A nanobody against a streptococcal DUF1828 protein

We start with a nanobody of 120 residues that sits against strands and loops of its target, a DUF1828 domain-containing protein from Streptococcus. All structures and binding outcomes here come from computation, and none has been measured.

The target: MENKILYELPMFSALLSVSPEVEFKGRDVNITLRGYDDDDNFYIVILKFYGVFEFRKTYSHFANHGKAYDRVLEIINSDRLQQLKLNNRQLFNVLQNSSTPLRHFNLLLDSYDTYNIICSGFEVIDDGFG

The starting binder: QVQLVESGGGLVQAGGSLRLSCAASGSISKILLMGWYRQAPGKQREVVATSYSGLPPQYADSVKGRFTISRDNDKNTVDLQMNNLKPEDTADYYCRARIIDDDDDSYDYWGQGTQVTVSS

Predicted complex (target, then binder):
Amino acid sequence: MENKILYELPMFSALLSVSPEVEFKGRDVNITLRGYDDDDNFYIVILKFYGVFEFRKTYSHFANHGKAYDRVLEIINSDRLQQLKLNNRQLFNVLQNSSTPLRHFNLLLDSYDTYNIICSGFEVIDDGFG
Amino acid sequence: QVQLVESGGGLVQAGGSLRLSCAASGSISKILLMGWYRQAPGKQREVVATSYSGLPPQYADSVKGRFTISRDNDKNTVDLQMNNLKPEDTADYYCRARIIDDDDDSYDYWGQGTQVTVSS
Repeated sequence: MENKILYELPMFSALLSVSPEVEFKGRDVNITLRGYDDDDNFYIVILKFYGVFEFRKTYSHFANHGKAYDRVLEIINSDRLQQLKLNNRQLFNVLQNSSTPLRHFNLLLDSYDTYNIICSGFEVIDDGFG
Repeated sequence: QVQLVESGGGLVQAGGSLRLSCAASGSISKILLMGWYRQAPGKQREVVATSYSGLPPQYADSVKGRFTISRDNDKNTVDLQMNNLKPEDTADYYCRARIIDDDDDSYDYWGQGTQVTVSS
């Protein structure tokens, strides 16, 4: 799976003070993370996904360790996007030729959840010190 | 080793403009983030503007509409165009880069700073 690192969390997802807060606002999804880094600095991050076509939350397993944790990735050559294309080629082609083509984002949080989001875009609000 | 060097600071009258530039040099694989931060006398360092590769830039509320961040990934530079400067913008301005190496490990680097003084 090809991926591109778009964002790296300023805190460790294993050190969140509360569970991730997921809020659905129409066609948008916000994920708010509150937690600490190794030096006990506290951070609040809002990950904003807009124009959401699919939001998948998969509960984590303990055995997955890697460099993907605590990052927002864009999945290049996504199997899921290819499947959506095969399911409805005409609609998919219209969307991908628009000003906001569908993209596949992945967020892997240690000790919580894995998120896979098919949507038009991604933004972040943080304090810039992450 | 990576080094960040800022330039473009100085003295300017309120309402004026300055352009800060920061160049990253050394063993650079991939710059995930470049950004500008500032610290006024007696205050804590605060974010001014950040540019994550592939994401829209972010700005502090106090500078939105007046400052513009831009990156040149070929030259590994980040600029901050500062328009309609106010005395409140007086500070030392620091460049930051977060770099991802070939093993996908990240490292933060900071410049030494450049002084901006806005006179009334």

Numbering runs sequentially along each chain, without an antibody scheme. The binder's CDR1 lies on target I5 and L6, CDR2 touches target Y7, F122, E123 and I125, and the framework meets target G128. CDR3 reaches target E8, K67 and R71. Each variant mutates the running best, initially this design, and is compared with it.

We begin with S to P at position 53, G to F at 54, D to T at 105 and S to T at 106. Binder S53 grazes target L6, G54 has no steady partner, D105 pairs with target K67, and S106 hydrogen-bonds to target E8. The variant scores below the start in predicted binding. The pose shifts, with P53 on target L86 and F54 on target Q82, K85 and L86, while neither threonine holds a contact. Losing the CDR3 polar links may contribute.

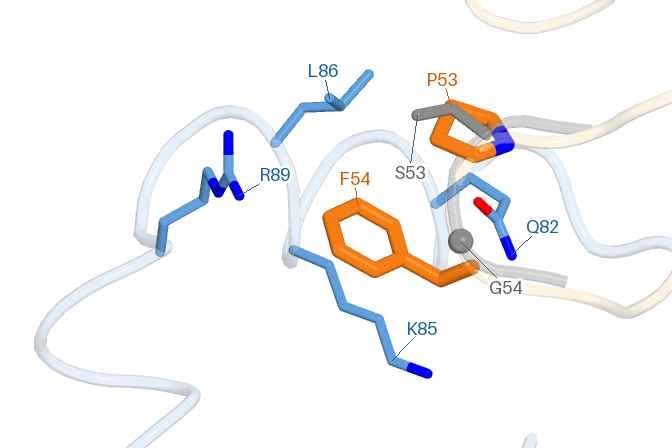
G to F at 54 and S to P at 53 near target Q82, K85, L86 and R89, with the old binder laid onto the new pose, old side chains gray, new ones orange and target residues blue. Each close-up shows one of several predicted models, with close polar atoms joined by dashes; some don't hold up in repeat predictions, and the text doesn't count them.

Now take D to E at position 108, which has no steady target contact. Computed binding stays about level. The glutamate finds no partner either, so we keep the starting design.

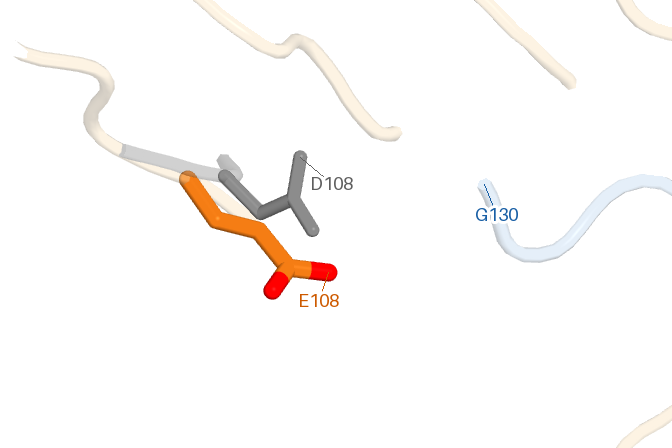
D to E at 108, with target G130.

Next is D to L at position 104. The aspartate rests on target I5 and K67 and makes a backbone hydrogen bond to target R71. This is predicted to impair binding severely, and no reliable pose emerges. A greasy, branched side chain may suit this charged patch poorly.

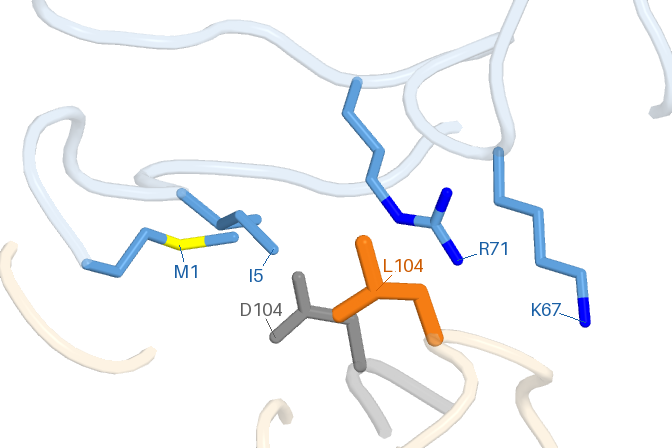
D to L at 104, with target M1, I5, K67 and R71.

Consider K to Y at position 30, G to L at 54 and D to N at 103. Binder K30 brushes target K4 and I5, G54 has no regular contact, and D103 makes a backbone hydrogen bond to target K67. The variant comes out ahead in the prediction and becomes the running best. Y30 hydrogen-bonds to the backbone of target I5, L54 packs against target K4 and L6, and N103 keeps the bond to K67. Binder R96 also gains a bond to the backbone of target F129, while L32 leaves target L6. Fuller coverage of the target's first strand may help, though no single mutation can take the credit.

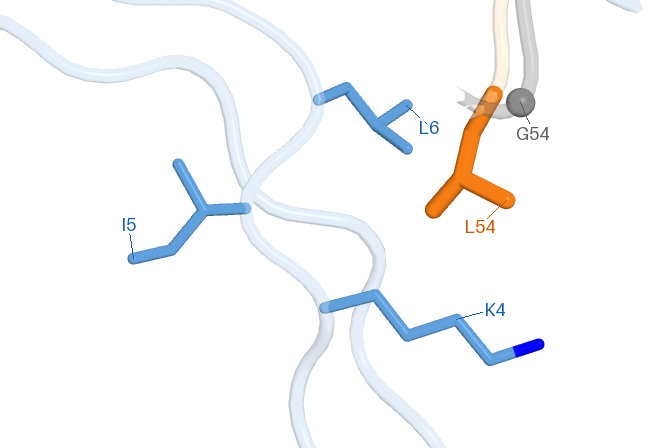
G to L at 54, with target K4, I5 and L6.

Then comes L to M at position 33, where leucine only skims target G130. Computed binding goes down. Methionine makes no lasting contact, and binder R96 loses its bond to target F129. Perhaps leucine helps position its neighbors, so it stays.

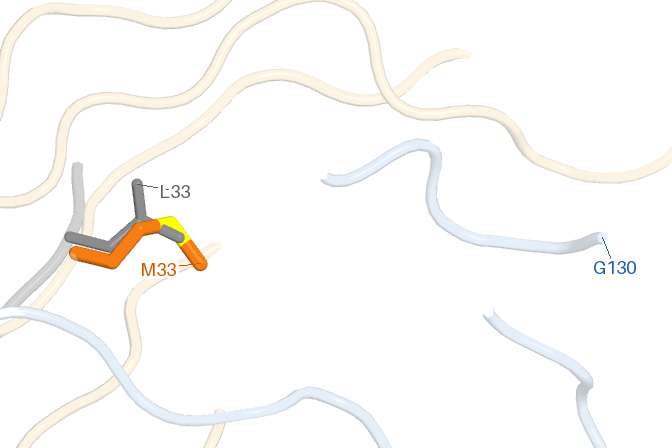
L to M at 33, with target G130.

We turn to L to D at position 54, whose leucine lies against target K4 and L6. The mutation is expected to enhance affinity, and we carry it forward. Aspartate forms a salt bridge with target R103, which apparently outweighs the nearby negative charge of target E74. Binder Y30 now packs on target K4 and I5, and L32 regains target L6, while L55 loses L6. The bond from binder R96 to target F129 goes too, so its loss alone hardly explains the methionine result.

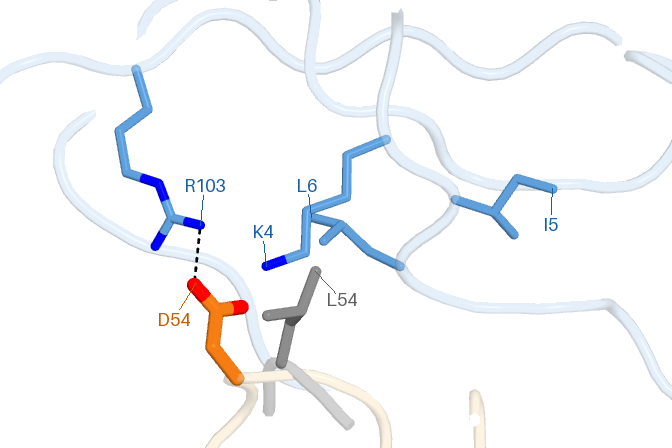
L to D at 54, with target K4, I5, L6 and R103.

What about R to Y at position 96? This arginine hydrogen-bonds to the backbone of target G128 and G130. The variant falls far behind in the prediction. Tyrosine just grazes target F129, binder Y37 loses its bond to target G128, and S53 lets go of target L6. A new salt bridge from binder D54 to target K4 does not compensate. Arginine's reach and hydrogen-bond donors probably secure the target's tail.

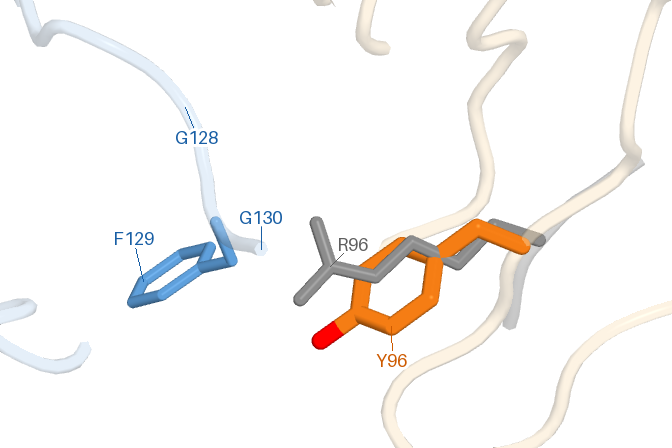
R to Y at 96, with target G128, F129 and G130.

Back at position 104, we try D to N, replacing the aspartate that touches target K67 and R71. Predicted binding is essentially unchanged, as is the running best. Asparagine keeps the packing and the backbone hydrogen bond. Together with the leucine result, this suggests that a small polar side chain matters more than charge.

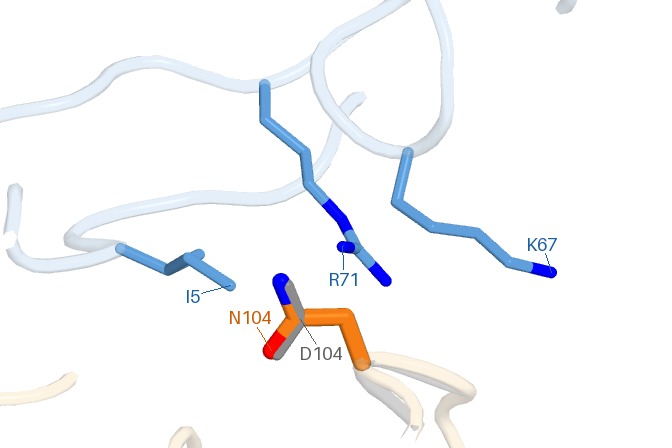
D to N at 104, with target I5, K67 and R71.

Another variant combines Y to K at position 30, L to Y at 32, L to Y at 55 and P to V at 56. Binder Y30 holds target K4 and I5, L32 covers target I5, L6 and E8, and L55 and P56 touch target F122 and E123, respectively. Computed binding drops sharply. With no dependable pose, we can only suspect that losing Y30, or crowding the leucine sites with rings, is responsible.

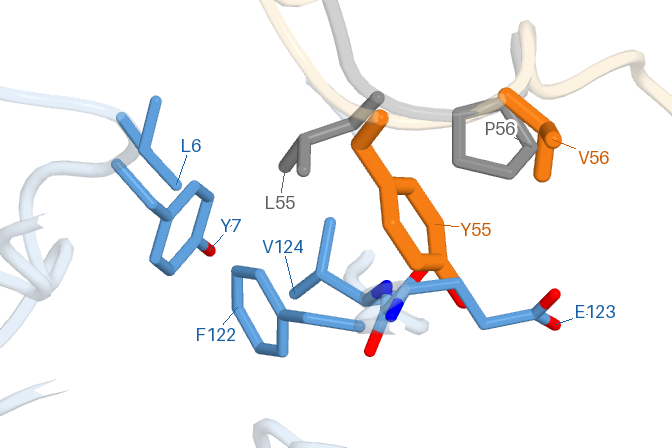
L to Y at 55 and P to V at 56, laid onto the earlier design's pose, with target L6, Y7, F122, E123 and V124.

Now we make D to E at position 54, L to A at 55 and D to E at 105. The original residues meet target R103, F122 and K67, respectively. The variant scores far below the running best in predicted binding. Yet both glutamates keep their salt bridges, E54 adds one to target K4, and A55 still touches target F122. Elsewhere, binder S53 loses target L6 and Q58 loses target V124. Longer acids or a smaller hydrophobic residue may unsettle the fit.

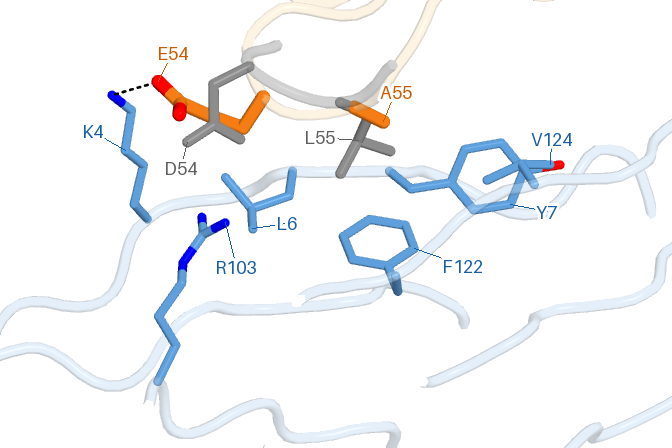
D to E at 54 and L to A at 55, with target K4, L6, Y7, R103, F122 and V124.

Next come I to V at position 31, Y to W at 52, P to I at 56 and N to Q at 103. Binder I31 has no steady partner, Y52 lies on target Y7, P56 lies on target E123, and N103 bonds through its backbone to target K67. The set is predicted to improve binding and becomes the running best. W52 spans target Y7 and E8, while the other positions contact the target as before. The broader ring is a plausible cause, but it is not tested alone.

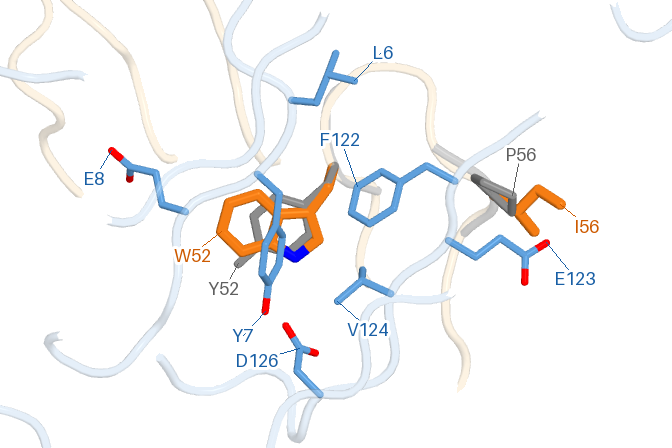
Y to W at 52 and P to I at 56, with target L6, Y7, E8, F122, E123, V124 and D126.

Consider Y to V at position 30, L to W at 32, S to A at 53 and S to Y at 106. Binder Y30 and L32 cover the target's first strand, S53 hydrogen-bonds to the backbone of target L6, and S106 bonds to target E8. These mutations are expected to reduce affinity greatly, and the model finds no convincing pose. Lost hydrogen bonds and added bulk are both possible causes.

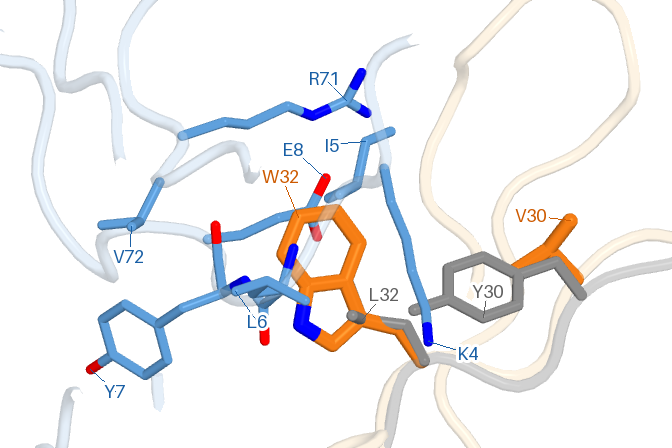
L to W at 32 and Y to V at 30, laid onto the earlier design's pose, with target K4 through E8, R71 and V72.

We move to I to K at position 56, which rests on target E123. The prediction hardly moves, and isoleucine stays. Lysine makes only glancing contact with the glutamate and forms no salt bridge, despite the opposite charges.

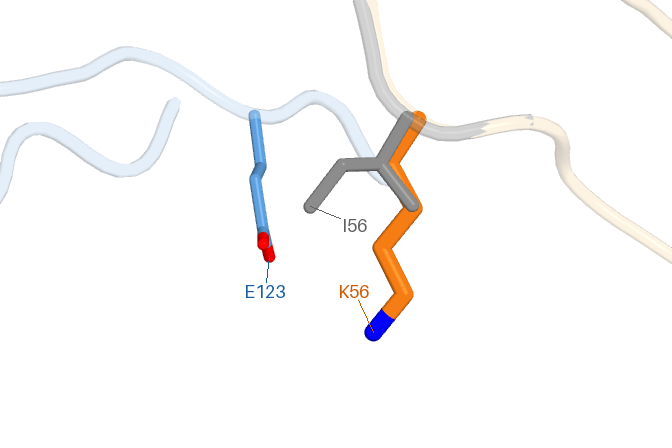
I to K at 56, with target E123.

Now take D to E at position 54, R to S at 98 and D to R at 104. Binder D54 pairs with target R103, R98 pairs with target E8 and bonds to the backbone of target G130, and D104 touches target K67 and R71. Computed binding goes down steeply, leaving no trustworthy pose. Serine cannot form R98's salt bridge, and arginine at 104 could repel its basic neighbors, but we cannot separate the effects.

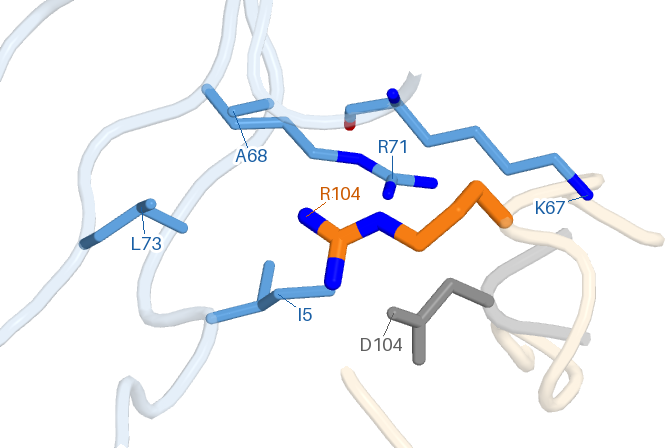
D to R at 104, laid onto the earlier design's pose, with target I5, K67, A68, R71 and L73.

Then there is I to H at position 56, again replacing the residue on target E123. Predicted binding is about the same, so the running best stands. Histidine has no steady contact, which suggests that this packing contributes little.

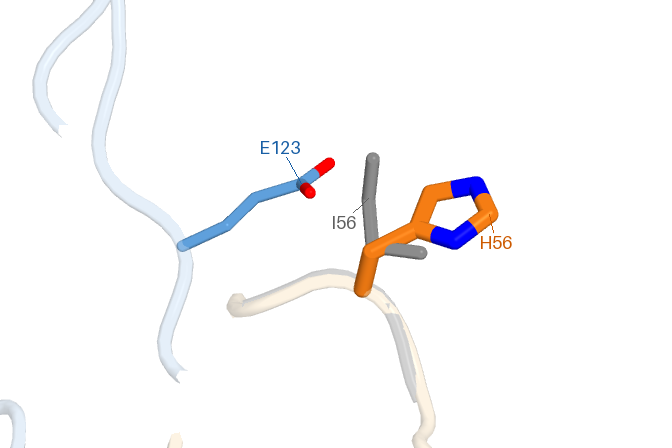
I to H at 56, with target E123.

The best design overall carries Y30, V31, W52, D54, I56 and Q103. It scores far above the start in predicted binding, with a confidently modelled interface.

Its sequence: QVQLVESGGGLVQAGGSLRLSCAASGSISYVLLMGWYRQAPGKQREVVATSWSDLIPQYADSVKGRFTISRDNDKNTVDLQMNNLKPEDTADYYCRARIIDDQDDSYDYWGQGTQVTVSS

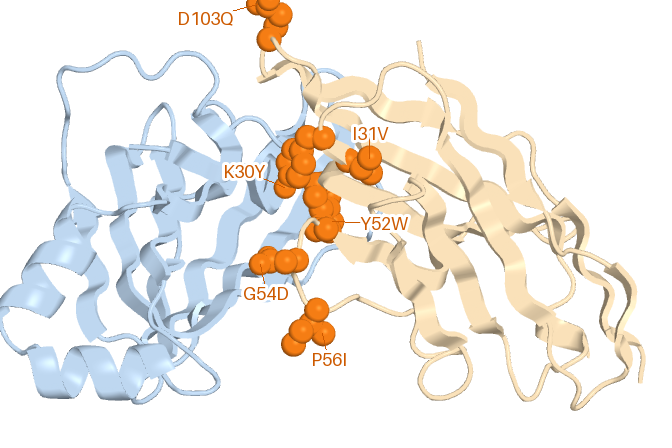
The final complex, with the target pale blue, the binder pale orange and side chains that differ from the start as orange spheres.

So what does this target want? The predictions favor covering its K4 to E8 strand with binder Y30, L32, W52 and S53, mixing packing with hydrogen bonds to the target's backbone, and keeping L55 on target F122 and V124. That support comes from grouped mutations. Single mutations favor aspartate at binder 54, facing target R103, arginine at 96 for the target's tail, leucine at 33, and a small polar residue at 104. The best design also keeps binder R98 and S106 on target E8, D105 on target K67, and Y37, V47 and Q58 along the target's C-terminal stretch. Binder positions 56 and 108 tolerate the substitutions tried.

The predictions argue against leucine at 104, tyrosine at 96 and methionine at 33. Less certainly, they discourage large rings at 32, removing Y30 or R98, and lengthening the acid at 54, even when that adds a salt bridge.